Q: The target is a putative quinol monooxygenase from Actinomycetes, possibly a single domain of it.

Target sequence: MVVAILQARLGQEDVLETALCEVAARTREEQGAVAYTVGRQNGGRFLVAERYADREACDAHFAASYVADLLARFPELLDGEPQVEFTHVVTGFVR

The starting design, a 90-residue minibinder: MSSKEKRRKMAKRALRKLRKLAKEKKDSDDDNDYRKAYFYAAMILLYYMDGEDLEEIFEKFLSSFNKYQKEFLKKALKELGLDEFLEKIN

Predicted structure:
């Protein structure tokens, strides 16, 4: 499971949302992507929860060009640094 | 090639290369620590190439790392040939 916390710069909130939605749509096409959920809080704070079938699927996602393209925009889109954590899934489900 | 295009290219190369190195580590307990380390190494480069001060980058980014994760970040930076950045990690 991957969890990201992204704070948008003032005025970049909708741009960041659009970019994340585009990545989510691309991620839905990945055979090993189980879940890709983007939430937005007031003030342009985004939480992304990601789940992949295995470590290879996770690595394939992060090797994708559209992920690198988003990351290259973070210095101009984000206020501060991204927070990203990679975890082993202990339990859970997706319907 | 613009500065933004150079950053995009570097991010793609770094993520692909670092992911391959993580696969070579067969210890399943360690591979998530390598993923985080390689991801943040790529982000440090992107922010540095965007013109941010290196000291400030490390102060911000290392707050997300515990002592174990810092060792993996050192390894990732060394693999990228960024030995000069190692002295920023305590």
């Amino acid at each position: 499971m991957v969890v990201a916390i992204l704070q948008a710069r003032l005025g970049q909130e909708d741009v960041l949302e659009t970019a994340l939605c585009e990545v989510a749509a691309r991620t839905r096409e990945e055979q090993g992507a189980v879940a890709y959920t983007v939430g937005r809080q007031n003030g342009g704070r985004f939480l992304v929860a990601e789940r992949y079938a295995d470590r290879e699927a996770c690595d394939a996602h992060f090797a994708a060009s559209y992920v690198a393209d988003l990351l290259a925009r973070f210095p101009e889109l984000l206020d501060g640094e991204p927070q990203v954590e990679f975890t082993h899934v202990v339990t859970g489900f997706v319907r | 090639m613009s500065s933004k295009e150079k950053r995009r290219k570097m991010a793609k190369r770094a993520l692909r290369k670092l992911r391959k190195l993580a696969k070579e580590k067969k210890d399943s307990d360690d591979d998530n620590d390598y993923r985080k380390a390689y991801f943040y190494a790529a982000m440090i480069l992107l922010y540095y190439m965007d013109g941010e001060d290196l000291e400030e980058i490390f102060e911000k980014f290392l707050s997300s790392f515990n002592k174990y994760q810092k060792e993996f970040l050192k390894k990732a930076l060394k693999e990228l040939g960024l030995d000069e950045f190692l002295e920023k990690i305590n």

How does it sit?

A: Structures and outcomes alike come from computation, not from experiment. The binder's first helix lies along the target helix bearing A68 and D69. Its second sets F39, M43 and Y47 against a largely nonpolar patch including target F62, L71, F74 and P82, while Y40 hydrogen-bonds to the target's backbone at P82 and V84. Its third helix contributes F61, beside target E81.

Q: The first trial pairs A42L with L46V in the second helix. A42 has no steady contact, and L46 rests on target L71 and A72. What happens?

A: Predicted binding is about the same, so the start remains the current lead. L42 grazes target L71, and V46 meets target A72 and P75, apparently just rearranging the nonpolar contact.

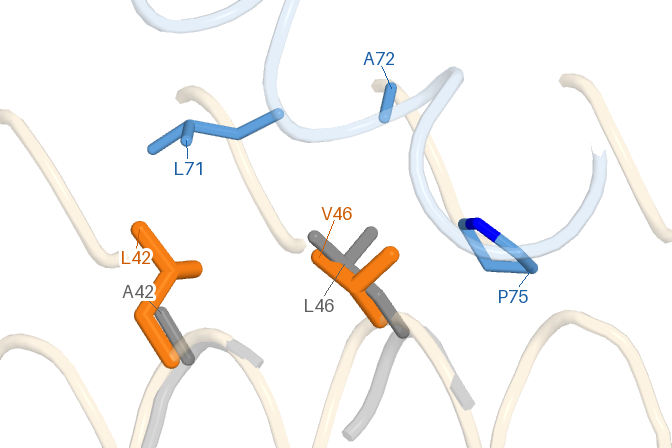
A42L and L46V near target L71, A72 and P75, with old side chains gray, new ones orange and target residues blue. Dashes in these pictures mark polar contacts in a single prediction; the text counts only contacts that most of the models share.

Q: Binder R35 lies against target F86 and the like-charged R55, and forms a salt bridge with target D59. What about R35Q?

A: It is neither a better nor a poorer predicted binder. Q35 keeps the packing and hydrogen-bonds to target D59. Losing repulsion may offset losing the salt bridge.

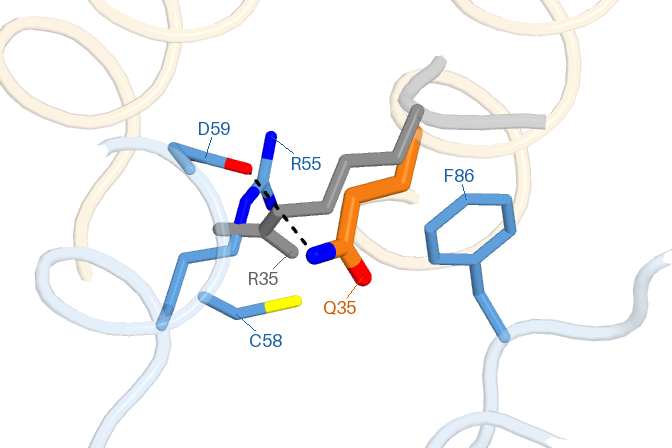
R35Q with target R55, C58, D59 and F86.

Q: In the first helix, K4 makes a salt bridge with target E76. How does K4I fare?

A: The prediction hardly moves. I4 only brushes target A72 and E76, so that bridge seems dispensable.

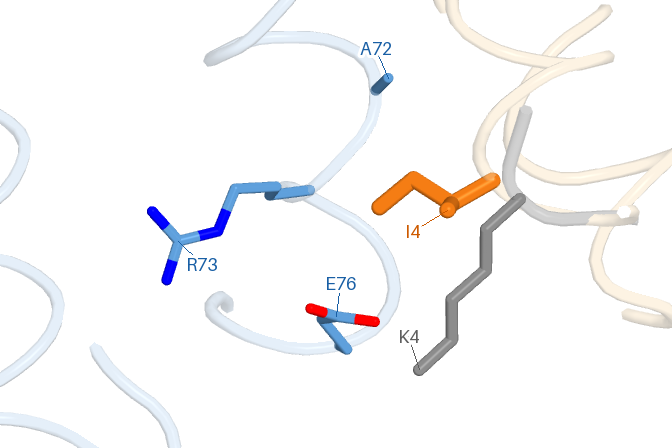
K4I with target A72, R73 and E76.

Q: Next come S28I and D50E. S28, in a loop, grazes target R55, and D50 rests on target P75.

A: This is a comparable predicted binder. Both positions keep their contacts, and although binder R8 loses its salt bridge to target D69, little seems to depend on it.

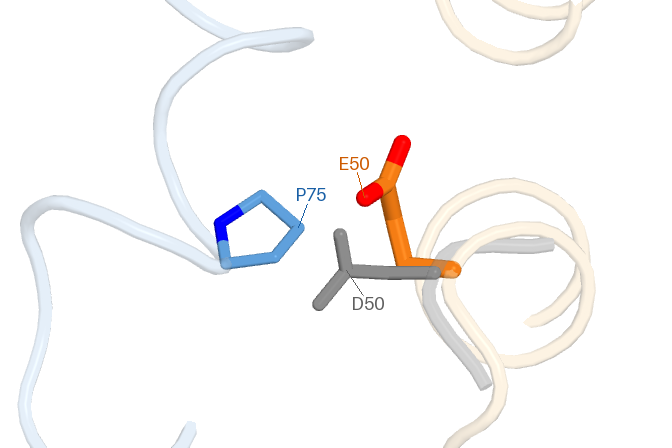
D50E beside target P75.

Q: Binder K36 lies on target E85 and F86, pairing its charge with E85. What does K36Y do?

A: It makes a poorer predicted binder. Y36 retains only target F86. A neutral ring cannot replace the salt bridge, which probably explains the drop.

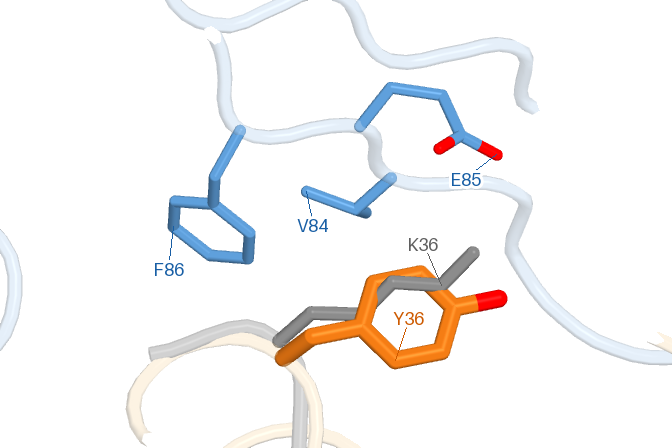
K36Y with target V84, E85 and F86.

Q: And D31H with K60N? D31 forms a salt bridge with target R55, while K60, in the third helix, scarcely reaches target E81.

A: The design is level with the current lead in predicted binding. H31 still lies against target R55, and N60 remains marginal. A new hydrogen bond from binder S28's backbone to that arginine may compensate for the lost bridge.

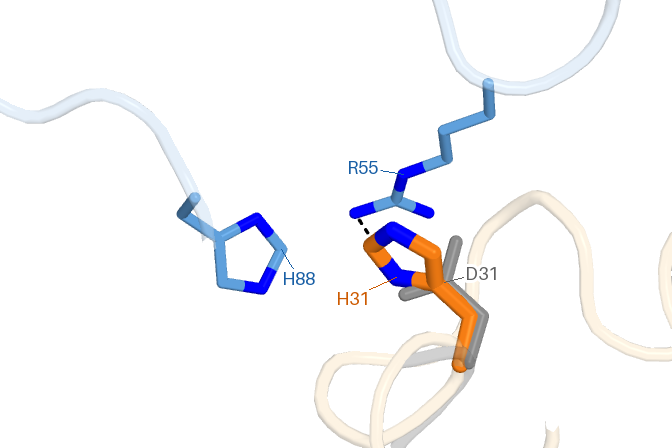
D31H with target R55 and H88.

Q: D50V changes the binder residue resting on target P75. Does it matter?

A: Predicted binding is essentially unchanged. V50 covers the same proline, a contact that apparently needs no charge.

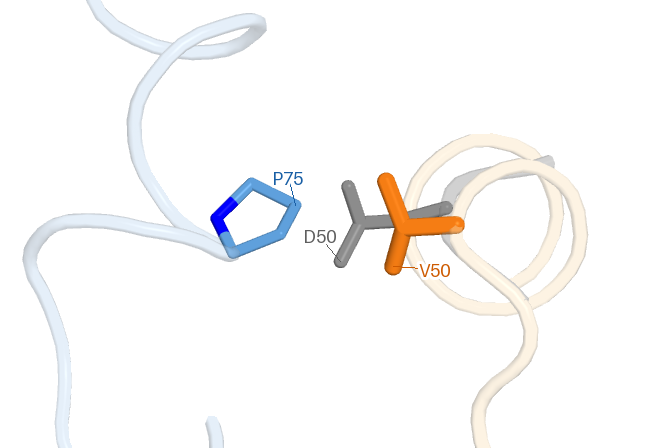
D50V beside target P75.

Q: What about K4L with R8K? K4 has its salt bridge to target E76, and R8 has one to target D69.

A: This is a better predicted binder and becomes the current lead. L4 packs against target A72 and R73, K8 against target D69 and A72, and binder R7 now bridges to target E76 and hydrogen-bonds to the A72 backbone. The helix may sit more snugly, though neither substitution can be credited alone.

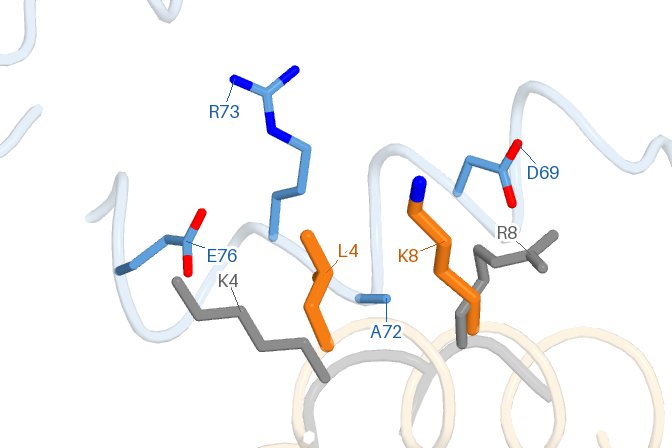
K4L and R8K with target D69, A72, R73 and E76.

Q: In this lead, binder L15 nestles against target F62, A68 and L71. What follows from L15P?

A: A far poorer predicted binder. P15 touches only target A68, and binder L4, R7 and K8 lose contacts too. Proline lacks a backbone NH and probably distorts the helix as well as removing leucine's bulk.

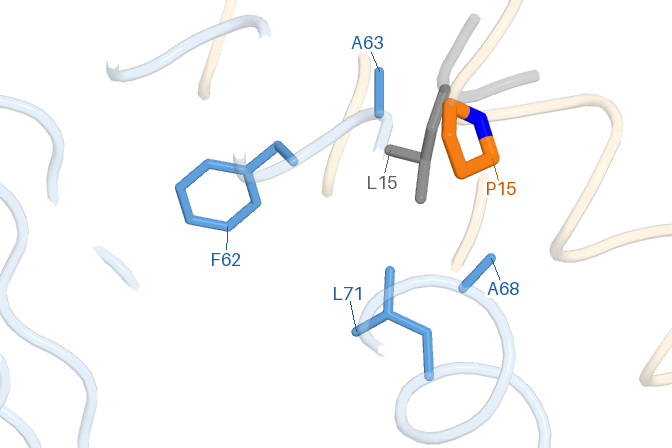
L15P with target F62, A63, A68 and L71.

Q: Now K12E joins R35Q. K12 touches target S65 and A68 and pairs with D69, while R35 pairs with target D59 beside R55 and F86.

A: The result is a much poorer predicted binder. E12 puts a negative charge beside target D69, while Q35 again hydrogen-bonds to target D59. Since R35Q alone was neutral in the starting design, the charge reversal is the likelier cause.

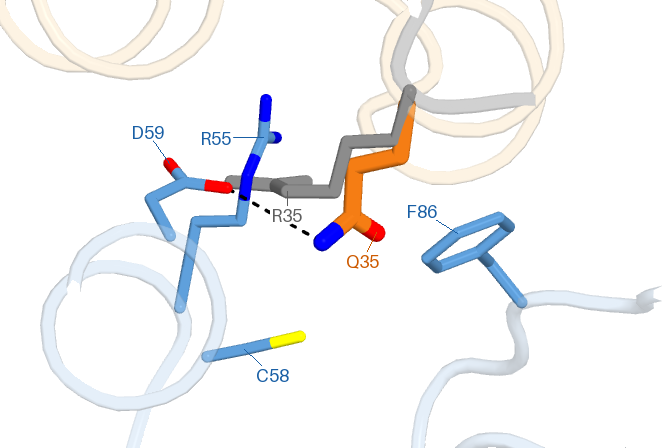
R35Q with target R55, C58, D59 and F86.

Q: Binder K23, in the first helix, only skims target E56. How does K23Q do?

A: It is a poorer predicted binder. Q23 grazes target R55 and D59, and the binder shifts, loosening the hold of L4 and R7 on target A72 and E76. The residue's own faint contacts don't explain that movement.

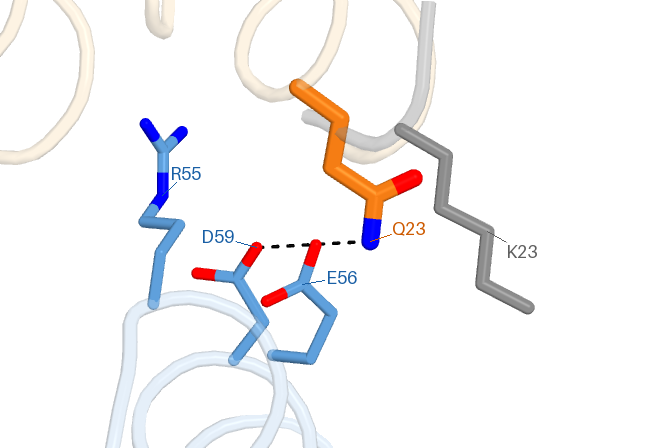
K23Q with target R55, E56 and D59.

Q: Take L4Y with Y47L. L4 touches target A72 and R73. Y47 lies against target F74, P75 and P82 and hydrogen-bonds to the G80 backbone.

A: That design is a far poorer predicted binder. Y4 keeps the same partners, but L47 reaches only target P75. Losing tyrosine's broad ring and hydroxyl is a plausible cause, though the substitutions are not separated.

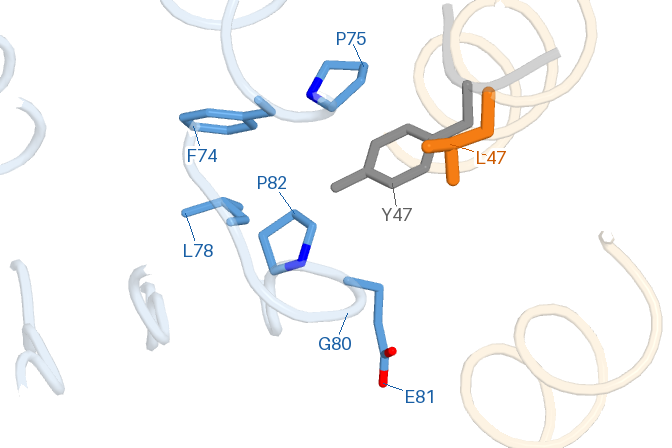
Y47L with target F74, P75, L78, G80, E81 and P82.

Q: What of R7Q with M43T? R7 holds target E76 and the A72 backbone, and M43 sits among target L71, F74 and P82.

A: Together they give a poorer predicted binder. Q7 loses both polar links, and the shorter T43 no longer reaches target F74. Either loss could be responsible.

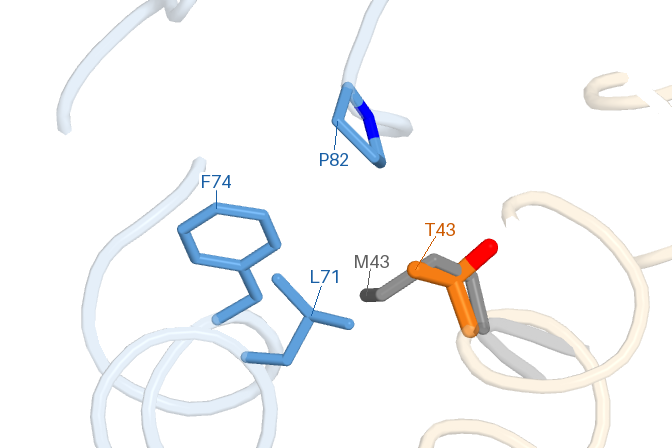
M43T with target L71, F74 and P82.

Q: Binder A11, in the first helix, touches target A68. What happens with A11F?

A: It is an equivalent predicted binder. F11 also reaches target L71, but binder L15 and M43 lose touch with that residue, so the ring may simply displace its neighbours.

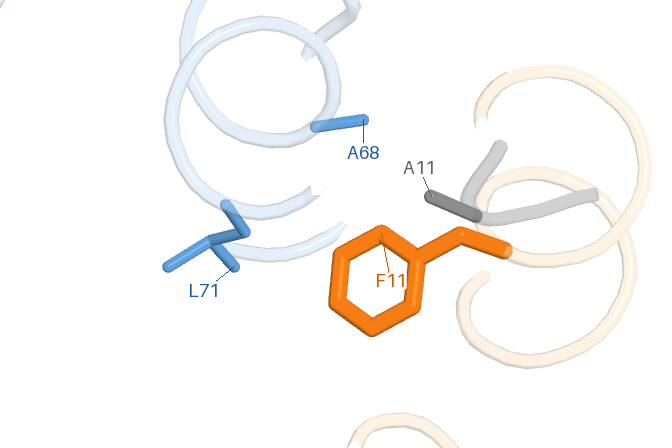
A11F with target A68 and L71.

Q: And K8T, where the binder's lysine lies on target D69 and A72?

A: Predicted binding stays about level. T8 keeps only target D69, suggesting that a long, charged side chain is optional here.

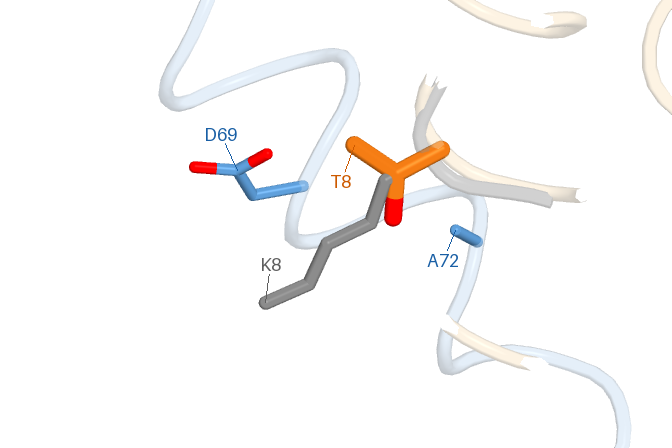
K8T with target D69 and A72.

Q: Binder A22, farther along that helix, is barely in reach of target D59. What does A22L bring?

A: A better predicted binder, which becomes the current lead. L22 still only grazes target D59, so the contacts don't explain the gain.

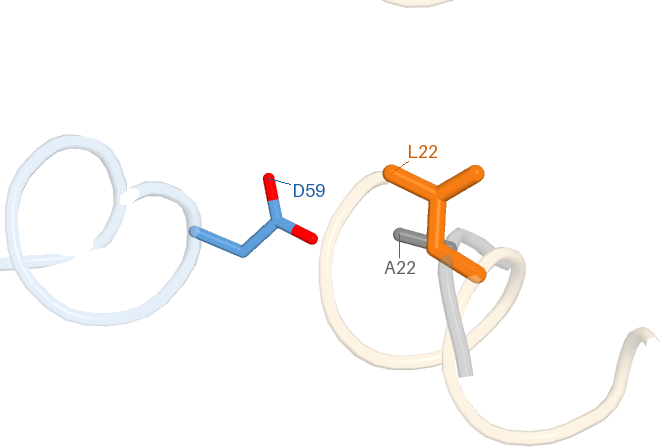
A22L beside target D59.

Q: Next is R35Y with K60R. R35 pairs with target D59 and lies on F86, and K60 just brushes target E81.

A: This is a much poorer predicted binder, despite new links. Y35 hydrogen-bonds to target D59 and the R55 backbone and packs against C58 and F86, while R60 forms a salt bridge with target E81. A rigid ring may fit badly where flexible arginine and glutamine are tolerated, but the contacts show no clear cause, and neither substitution is isolated.

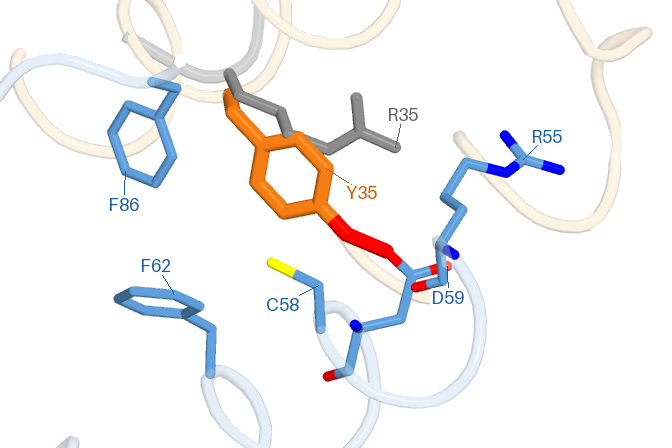
R35Y with target R55, C58, D59, F62 and F86.

Q: Back at binder A11, which touches target A68, how does A11I fare?

A: It roughly matches the current lead as a predicted binder. I11 adds target L71, while binder L46 moves off it toward A72 and P75. That looks like an even exchange.

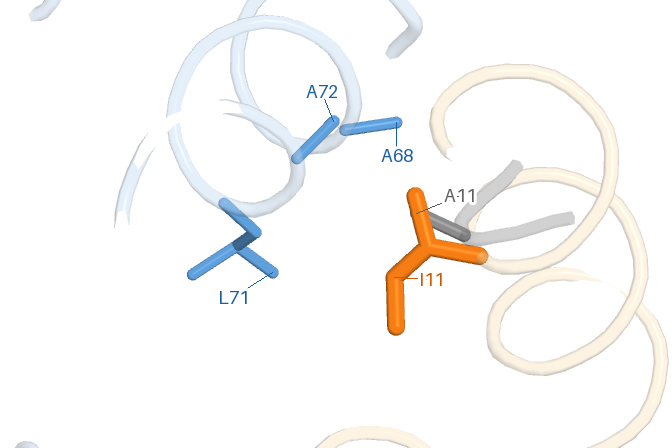
A11I with target A68, L71 and A72.

Q: And A11L, replacing that same alanine against target A68?

A: It is a better predicted binder and becomes the current lead. L11 spans target A68, L71 and A72. Binder L46 moves just as it does with isoleucine, so the likelier advantage is leucine's fit against A72, which neither isoleucine nor phenylalanine achieves.

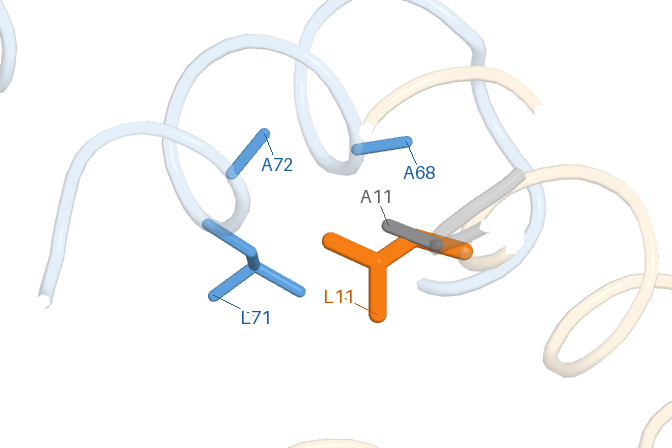
A11L with target A68, L71 and A72.

Q: Which design is best overall?

A: That one, carrying K4L, R8K, A11L and A22L. It is a far better predicted binder than the start, with a confidently modelled interface.

Final sequence: MSSLEKRKKMLKRALRKLRKLLKEKKDSDDDNDYRKAYFYAAMILLYYMDGEDLEEIFEKFLSSFNKYQKEFLKKALKELGLDEFLEKIN

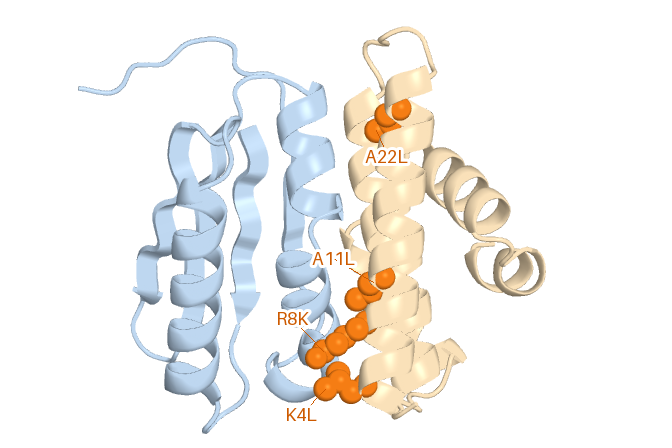
The whole final complex, with the target pale blue, the binder pale orange and side chains that differ from the start as orange spheres.

Q: So what does this target want from a binder?

A: The predictions favor an unbroken first helix laying nonpolar side chains along target F62, A68, L71 and A72, with leucine at binder positions 11 and 15. They also favor L4 and K8 as a pair, and L22 for unclear reasons.

On the second helix, they favor keeping the long M43 and aromatic Y47 against the patch around target L71, F74, P75 and P82, though that evidence comes from paired substitutions. Binder F39 and Y40 supply further packing and backbone hydrogen bonds, but are never varied. Positive charges at binder positions 12 and 36 suit target D69 and E85, whereas positions 8, 31 and 50 appear tolerant.

The predictions argue against proline at binder position 15, tyrosine at 36 and glutamine at 23, and less certainly against an acid at 12, shorter side chains at 43 and 47, or a ring at 35. Added bulk appears to help only where its shape fits.